# Substitutions in a helical minibinder against RadC

A tryptophan stands out from one helix of the binding site on RadC, a DNA repair protein from Betaproteobacteria. Beside its indole ring lies a leucine-rich hydrophobic surface edged with charged side chains, and a 94-residue minibinder was modelled against this site. Nothing was tested at the bench: the structures and all effects on binding are computed predictions.

Target sequence: MTQLQHWTNAQLLACLFGTRGNYRACEETLEPLFNEMDGKLQRKGQALREVLRRWLEERLRRGEVMGQPAVVKDYLRLIFKGQTHESFWVLYLDAQHQLIQAEELFRGTLTQTAVYPREVLKGALRHNAAAILLSHNHPSGMAQPSASDRQLTEVLKRAMALVDIRVLDHFLVAGPELVSFAEQGWV

Starting binder: HSPEEIEDEENELTILALLNAVDDLEEAVKDMIAEAEANAGSPEGRARAKHLKKVLATTIAGKAEIAQMRKAGIPKKEVIDKIAELLTYIVLSL

Folding the sequences together gives this model.
């Protein structure tokens, strides 16, 4: 099993650096560098990404998400980095706009991701969200949202408002670029 | 050992592990610079080498700042945050 999301922080740190220091969870060590030609180096790179993802999430859980735009940007860029398919993510927020959970809600193939408003609503209610952030990526690197993306955002905004849930923004991630719909006036 | 002493030890181990990751990435960036310079006959190779040199300079400056923070007794959780910020920059820049 290579799903590192189930590992403790100690196991991830031990994997990053083998048995050096006092980390005992992973004796098989490792791989020090990002290098696609070495499977051990790839595992170490994946562990580092997971450590950074958890660190960014902790910051989003402990403070108002929209008051930390650089943290949100880096978190989303890290989630989508190297991803070759489209996916649609929802960040569920509490009444203080702190992160409850981030979830990949829809996964597309090649060029499209079908997003069903009913499933977004179910996810928001399941997590007891007071607000949500929407996000998706363009693996092509095209940083221009479609009319369908904007129309979906408007539909979700209206649907969530009926149950007192606010859609605060929708982010499009295209490589290093991130587009905020709110900054464009589309939320 | 008190819960505070246990947490302090865990933070120190975290700092050491994250700094080791910074050192490993710095070495990788140096190797990538050498490879990009070997291919600098093209505009793409020259642009990549220039970018990687900026990443290296930022890494070195970040390590120096972290060392100063530790010498100054900055709380370990703040040091961890600074190292994680540097690592995030490096990972997202590569």
């Amino acid at each position: 099993m290579t799903q590192l999301q189930h590992w403790t922080n100690a196991q991830l740190l031990a994997c990053l650096f083998g048995t050096r220091g006092n980390y005992r969870a992973c004796e098989e060590t490792l791989e020090p560098l990002f290098n696609e030609m070495d499977g051990k180096l790839q595992r170490k790179g994946q562990a580092l990404r997971e450590v950074l993802r958890r660190w960014l999430e902790e910051r989003l859980r402990r403070g108002e998400v929209m008051g930390q735009p650089a943290v949100v940007k880096d978190y989303l860029r890290l989630i989508f980095k190297g991803q070759t398919h489209e996916s649609f993510w929802v960040l569920y927020l509490d009444a203080q706009h702190q992160l409850i959970q981030a979830e990949e809600l829809f996964r597309g193939t090649l060029t499209q991701t079908a997003v069903y408003p009913r499933e977004v609503l179910k996810g928001a209610l399941r997590h007891n969200a007071a607000a949500i952030l929407l996000s998706h990526n363009h693996p092509s690197g095209m940083a221009q949202p479609s009319a369908s993306d904007r129309q979906l955002t408007e539909v979700l905004k209206r649907a969530m408002a009926l149950v007192d849930i606010r859609v605060l923004d929708h982010f499009l991630v295209a490589g290093p670029e991130l587009v905020s719909f709110a900054e464009q006036g589309w939320v | 050992h008190s819960p505070e002493e246990i947490e302090d030890e865990e933070n120190e181990l975290t700092i050491l592990a994250l700094l080791n990751a910074v050192d490993d990435l710095e070495e990788a960036v140096k190797d990538m610079i050498a490879e990009a310079e070997a291919n600098a006959g093209s505009p793409e190779g020259r642009a990549r080498a220039k970018h990687l040199k900026k990443v290296l300079a930022t890494t070195i400056a970040g390590k120096a700042e972290i060392a100063q923070m530790r010498k100054a007794g900055i709380p370990k959780k703040e040091v961890i945050d600074k190292i994680a910020e540097l690592l995030t920059y490096i990972v997202l820049s590569l």

In the starting model, the binder's third helix surrounded target W55 with D81, A84 and E85, and E85 also formed a salt bridge with target R59. Further along, binder L87 and V91 met target L48 and L52, while binder T88 and L92 reached the target helix carrying D74. From the binder's first helix, A21 touched target F17 and D24 paired with target K44. Each mutant was made from the current lead, initially this design, and compared with it.

## L92P

Proline at binder position 92 made a far poorer predicted binder. The leucine, near the end of the third helix, had rested against target D74, R77 and L78, whereas the mutant could not be placed reliably. Proline offers less hydrophobic reach and has no amide hydrogen for helical bonding, so both packing and backbone geometry may have suffered.

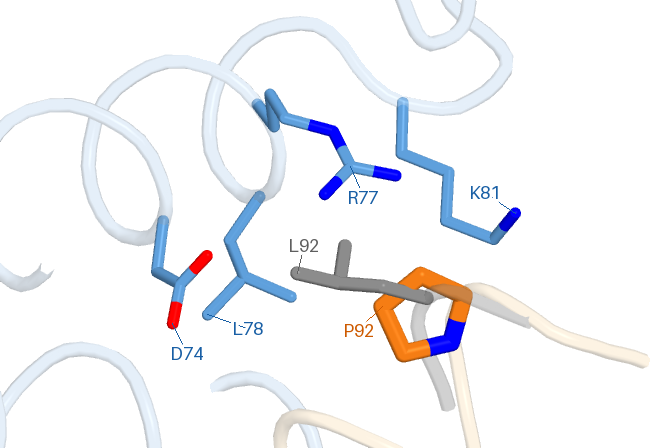
L92P laid onto the earlier pose, with the old side chain in gray, the new one in orange and target D74, R77, L78 and K81 in blue. In every panel, a dashed line is a polar contact in that particular model; the text counts only contacts that most of the models share.

## D24L

The modelled interaction became much weaker with D24L in the binder's first helix. Leucine could not replace the aspartate's salt bridge to target K44, and no convincing binding mode emerged. Despite the hydrophobic surface nearby, this spot probably needed a partner for the lysine's charge.

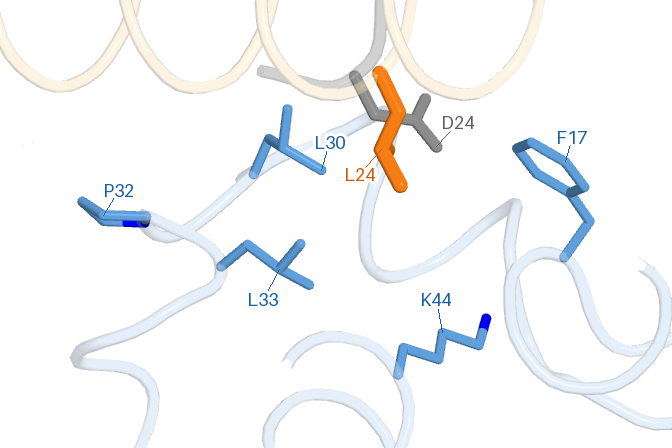
D24L with target F17, L30, P32, L33 and K44.

## A21Y

Replacing binder A21 with tyrosine gave a much poorer predicted binder. The alanine's methyl group had sat against target F17, and with tyrosine the binder's position became uncertain. A plausible reading is that the ring was too bulky to fit between the first helix and the target.

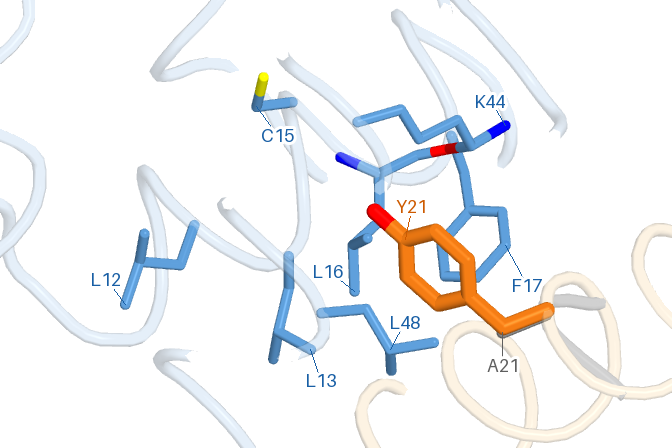
A21Y superimposed on the earlier pose, among target residues including L13, L16, F17, K44 and L48.

## E85F

E85F, in the binder's third helix, sharply weakened the modelled interaction. Glutamate had done two jobs, lying along target W55 and pairing its carboxylate with target R59. Phenylalanine could in principle stack on an indole, but the mutant had no dependable docked arrangement. Either the lost charge or the rigid ring may have been responsible.

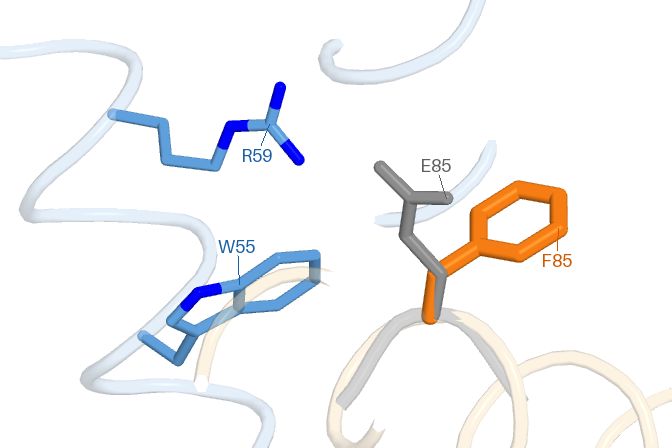
E85F overlaid on the earlier pose beside target W55 and R59.

## L87F

The L87F mutant was a far poorer predicted binder, so the starting design remained the current lead. Binder L87 had nestled against target L48 and L52, and the phenylalanine version yielded no trustworthy complex. Since both side chains are hydrophobic, the likely difficulty was shape: a broad, flat ring where a smaller branched chain had fitted.

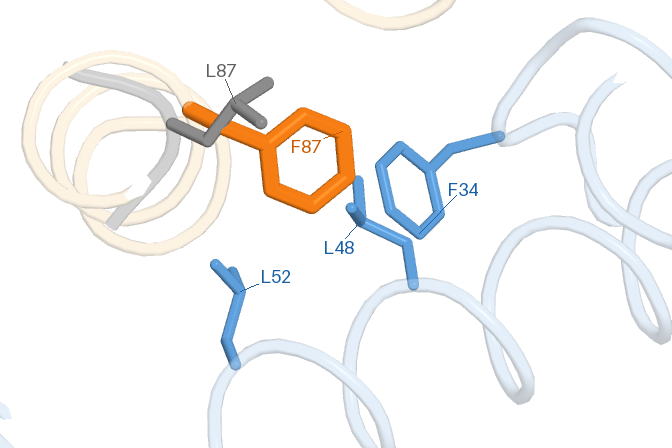
L87F placed on the earlier pose, facing target F34, L48 and L52.

## E9A

With E9A, early in the binder's first helix, the modelled interaction grew stronger, and this mutant became the current lead. Neither glutamate nor alanine made a lasting contact with the target, but the binder shifted. Binder L16 now met target F17, binder N20 hydrogen-bonded to the backbone of target L16, and binder V91 reached target K81. These additions may account for the gain, although they do not explain how a substitution outside the interface brought it about.

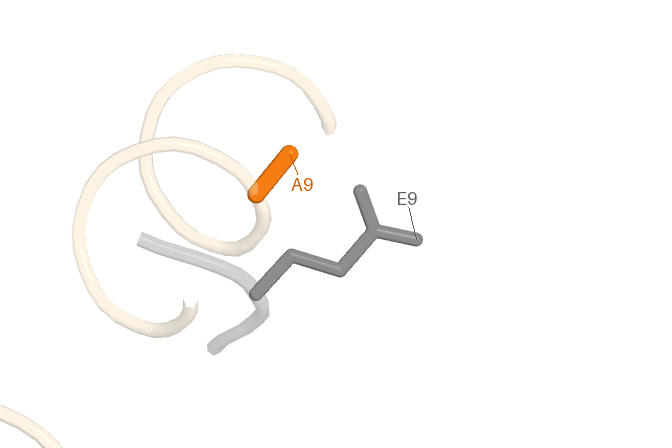
E9A, with no target residue near enough to be shown.

## A84L

Adding A84L in the third helix produced a better predicted binder, making E9A+A84L the current lead. Binder residue 84 lay against target W55 both before and after the substitution. With the partner unchanged, the simplest inference is that leucine covered more of the broad indole surface than a methyl group could.

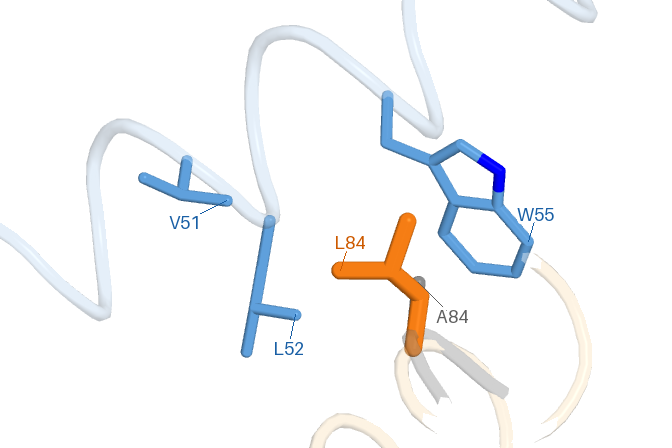
A84L beside target V51, L52 and W55.

## E37D

Predicted binding was essentially unchanged by E37D, and the substitution was not kept. This position in the binder's first helix had no persistent target contact with either residue, so shortening the side chain while retaining its charge presumably disturbed little.

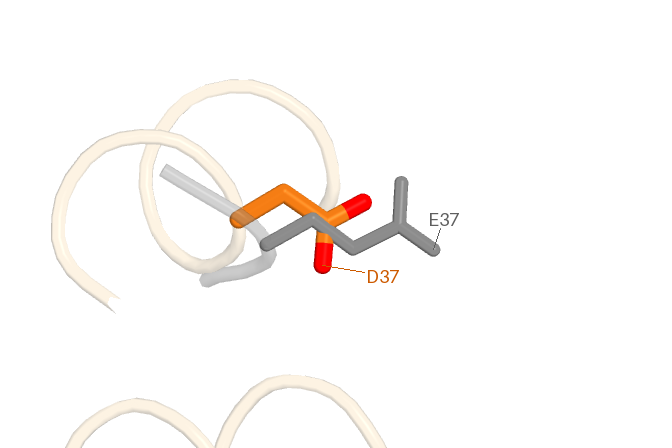
E37D, with no target residue within drawing range.

## L92M

Methionine in place of binder L92 left the modelled interaction much weaker. In the current lead, leucine fitted against target D74, R77 and L78, and its backbone hydrogen-bonded to R77. Methionine still touched R77 and L78, but the D74 contact and the hydrogen bond disappeared, and the binder moved. Hydrophobicity alone was apparently insufficient; leucine's branched shape may have seated the helix end in a way the more flexible chain did not.

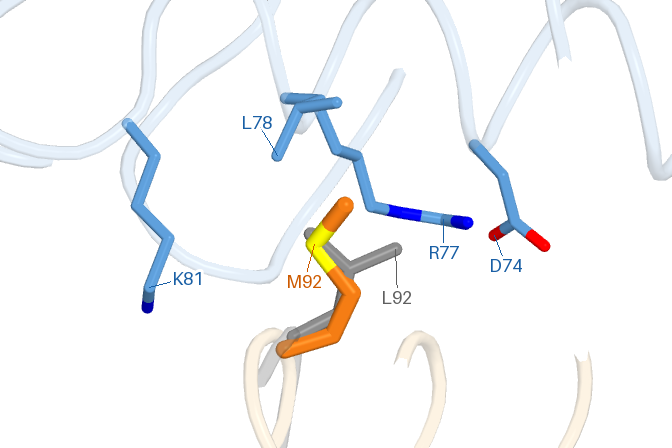
L92M with target D74, R77, L78 and K81.

## E78Q

The E78Q mutant was about as good a predicted binder as the current lead, which stayed in place. Neither the acid nor the amide at this position in the binder's third helix engaged the target consistently, suggesting that its charge mattered little.

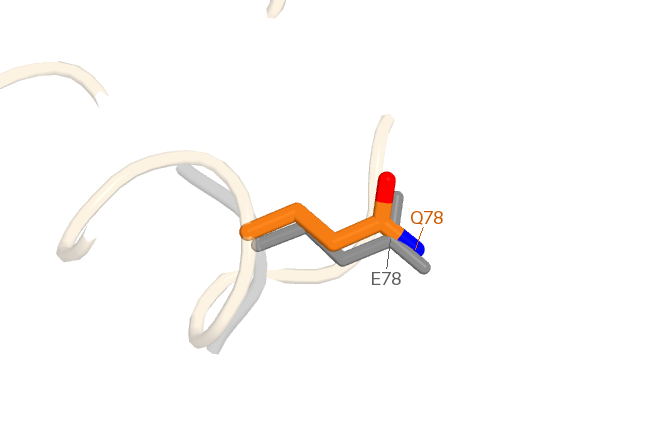
E78Q, too far from the target for any of its residues to appear.

## D23K

Reversing a charge on the binder with D23K made no appreciable difference to the modelled interaction and was not carried forward. The binder shifted, but residue 23 had no stable target partner before or after. Adjacent helical residues point about 100 degrees apart, which probably explains why this position was more tolerant than its neighbour, binder D24.

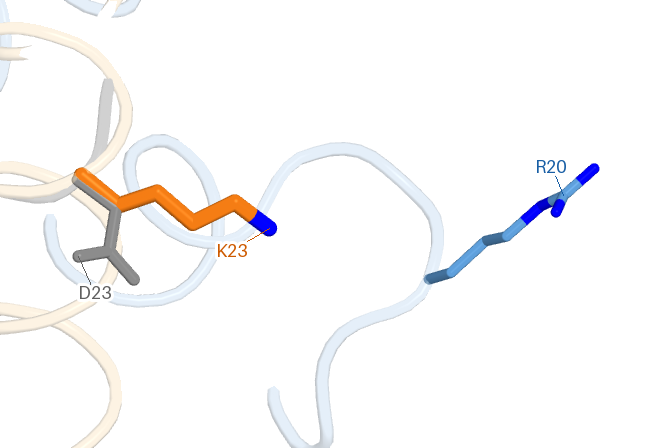
D23K near target R20.

## A21L

A21L made a poorer predicted binder and was set aside. In the current lead, binder A21 only grazed target L48, whereas leucine made fuller contact with both F17 and L48. The binder also repositioned, bringing its D81 against target W55 and restoring the salt bridge from its E85 to target R59. In exchange, binder T14 and A17 lost their contacts with target L13, and binder L16 left target F17. The extra bulk seems to have levered part of the first helix away, consistent with the larger penalty for tyrosine here.

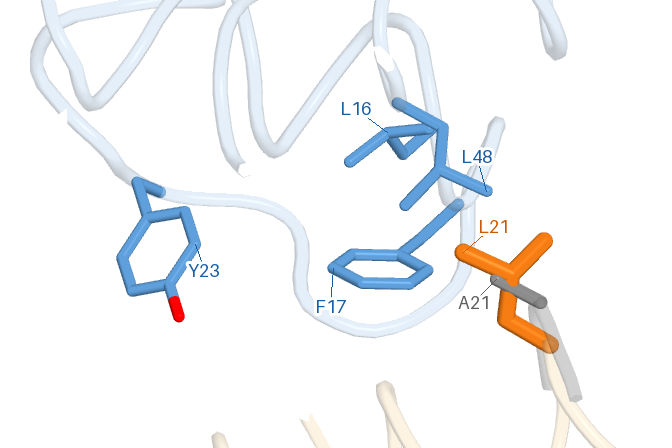
A21L among target L16, F17, Y23 and L48.

## D31E

The modelled interaction held roughly level when binder D31 became glutamate, and the current lead was retained. The extra methylene lengthened this first-helix side chain without changing its charge, and neither version held a regular contact with the target.

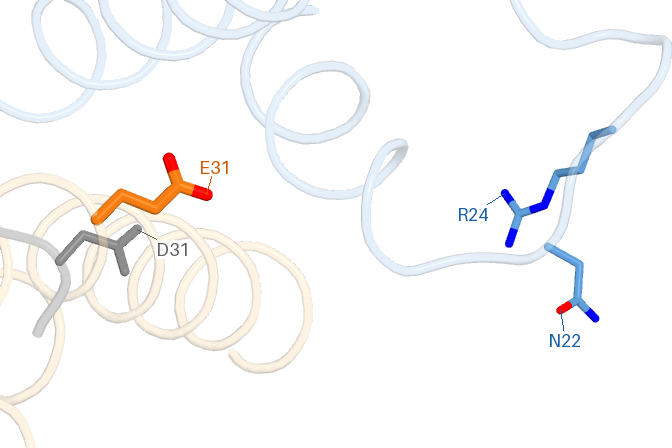
D31E near target N22 and R24.

## L92E

Glutamate at binder position 92 resulted in a far poorer predicted binder. The leucine's fit against target D74, R77 and L78 gave way to a complex with no well-defined arrangement. Although target R77 might seem an inviting partner, a carboxylate here would probably also face acidic D74 and nonpolar L78.

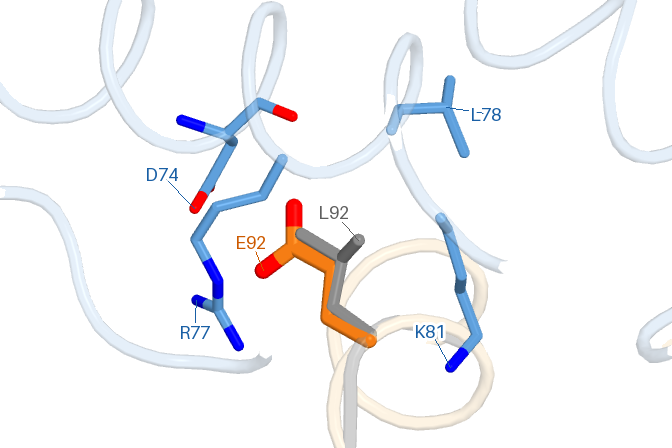
L92E mapped onto the earlier pose with target D74, R77, L78 and K81.

## L92Q

With L92Q in the binder, the modelled interaction was again much weaker. No reliable placement remained to compare with the leucine's packing and its backbone hydrogen bond to target R77. Because glutamine is neutral, charge repulsion cannot be the whole story at this position. Loss of leucine's particular nonpolar shape would fit proline, methionine, glutamate and glutamine alike.

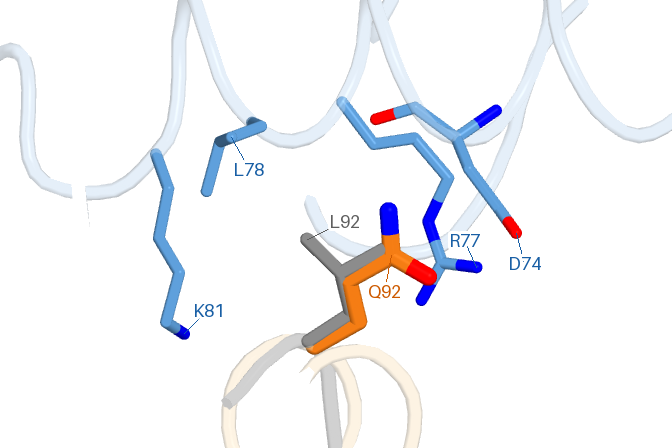
L92Q set onto the earlier pose beside target D74, R77, L78 and K81.

## E9A+A84L

The best design overall was E9A+A84L, a far better predicted binder than the start, with a confidently modelled interface.

Final binder: HSPEEIEDAENELTILALLNAVDDLEEAVKDMIAEAEANAGSPEGRARAKHLKKVLATTIAGKAEIAQMRKAGIPKKEVIDKILELLTYIVLSL

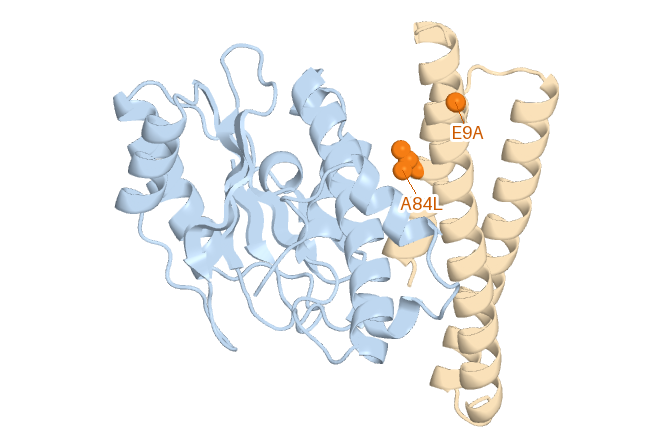
The whole final complex, with the target in pale blue, the binder in pale orange and the E9A and A84L side chains as orange spheres.

The predictions favor a binder that lays two helices across this site. On the third helix, they favor leucine at 84 against target W55, flanked by a hydrogen-bonding D81 and by E85. Aliphatic L87 and V91 cover target L48 and L52, T88 meets target D74, and leucine at 92 fits against target D74, R77 and L78. The backbone at binder 91 and 92 adds hydrogen bonds to target K81 and R77.

On the first helix, the predictions favor a small residue at 21, which appears to let binder T14, L16 and A17 stay close to the target's L13 and F17 patch. Binder N20 bonds to the target backbone, L25 meets target L48, and an acid at 24 pairs with target K44. Alanine is preferred to glutamate at binder 9, apparently indirectly, while the other substitutions tried outside the interface changed little. The changes to avoid in the binder, on these predictions, are added bulk at 21, leucine at 24, phenylalanine at 85 or 87, and proline, polar residues or even methionine at 92.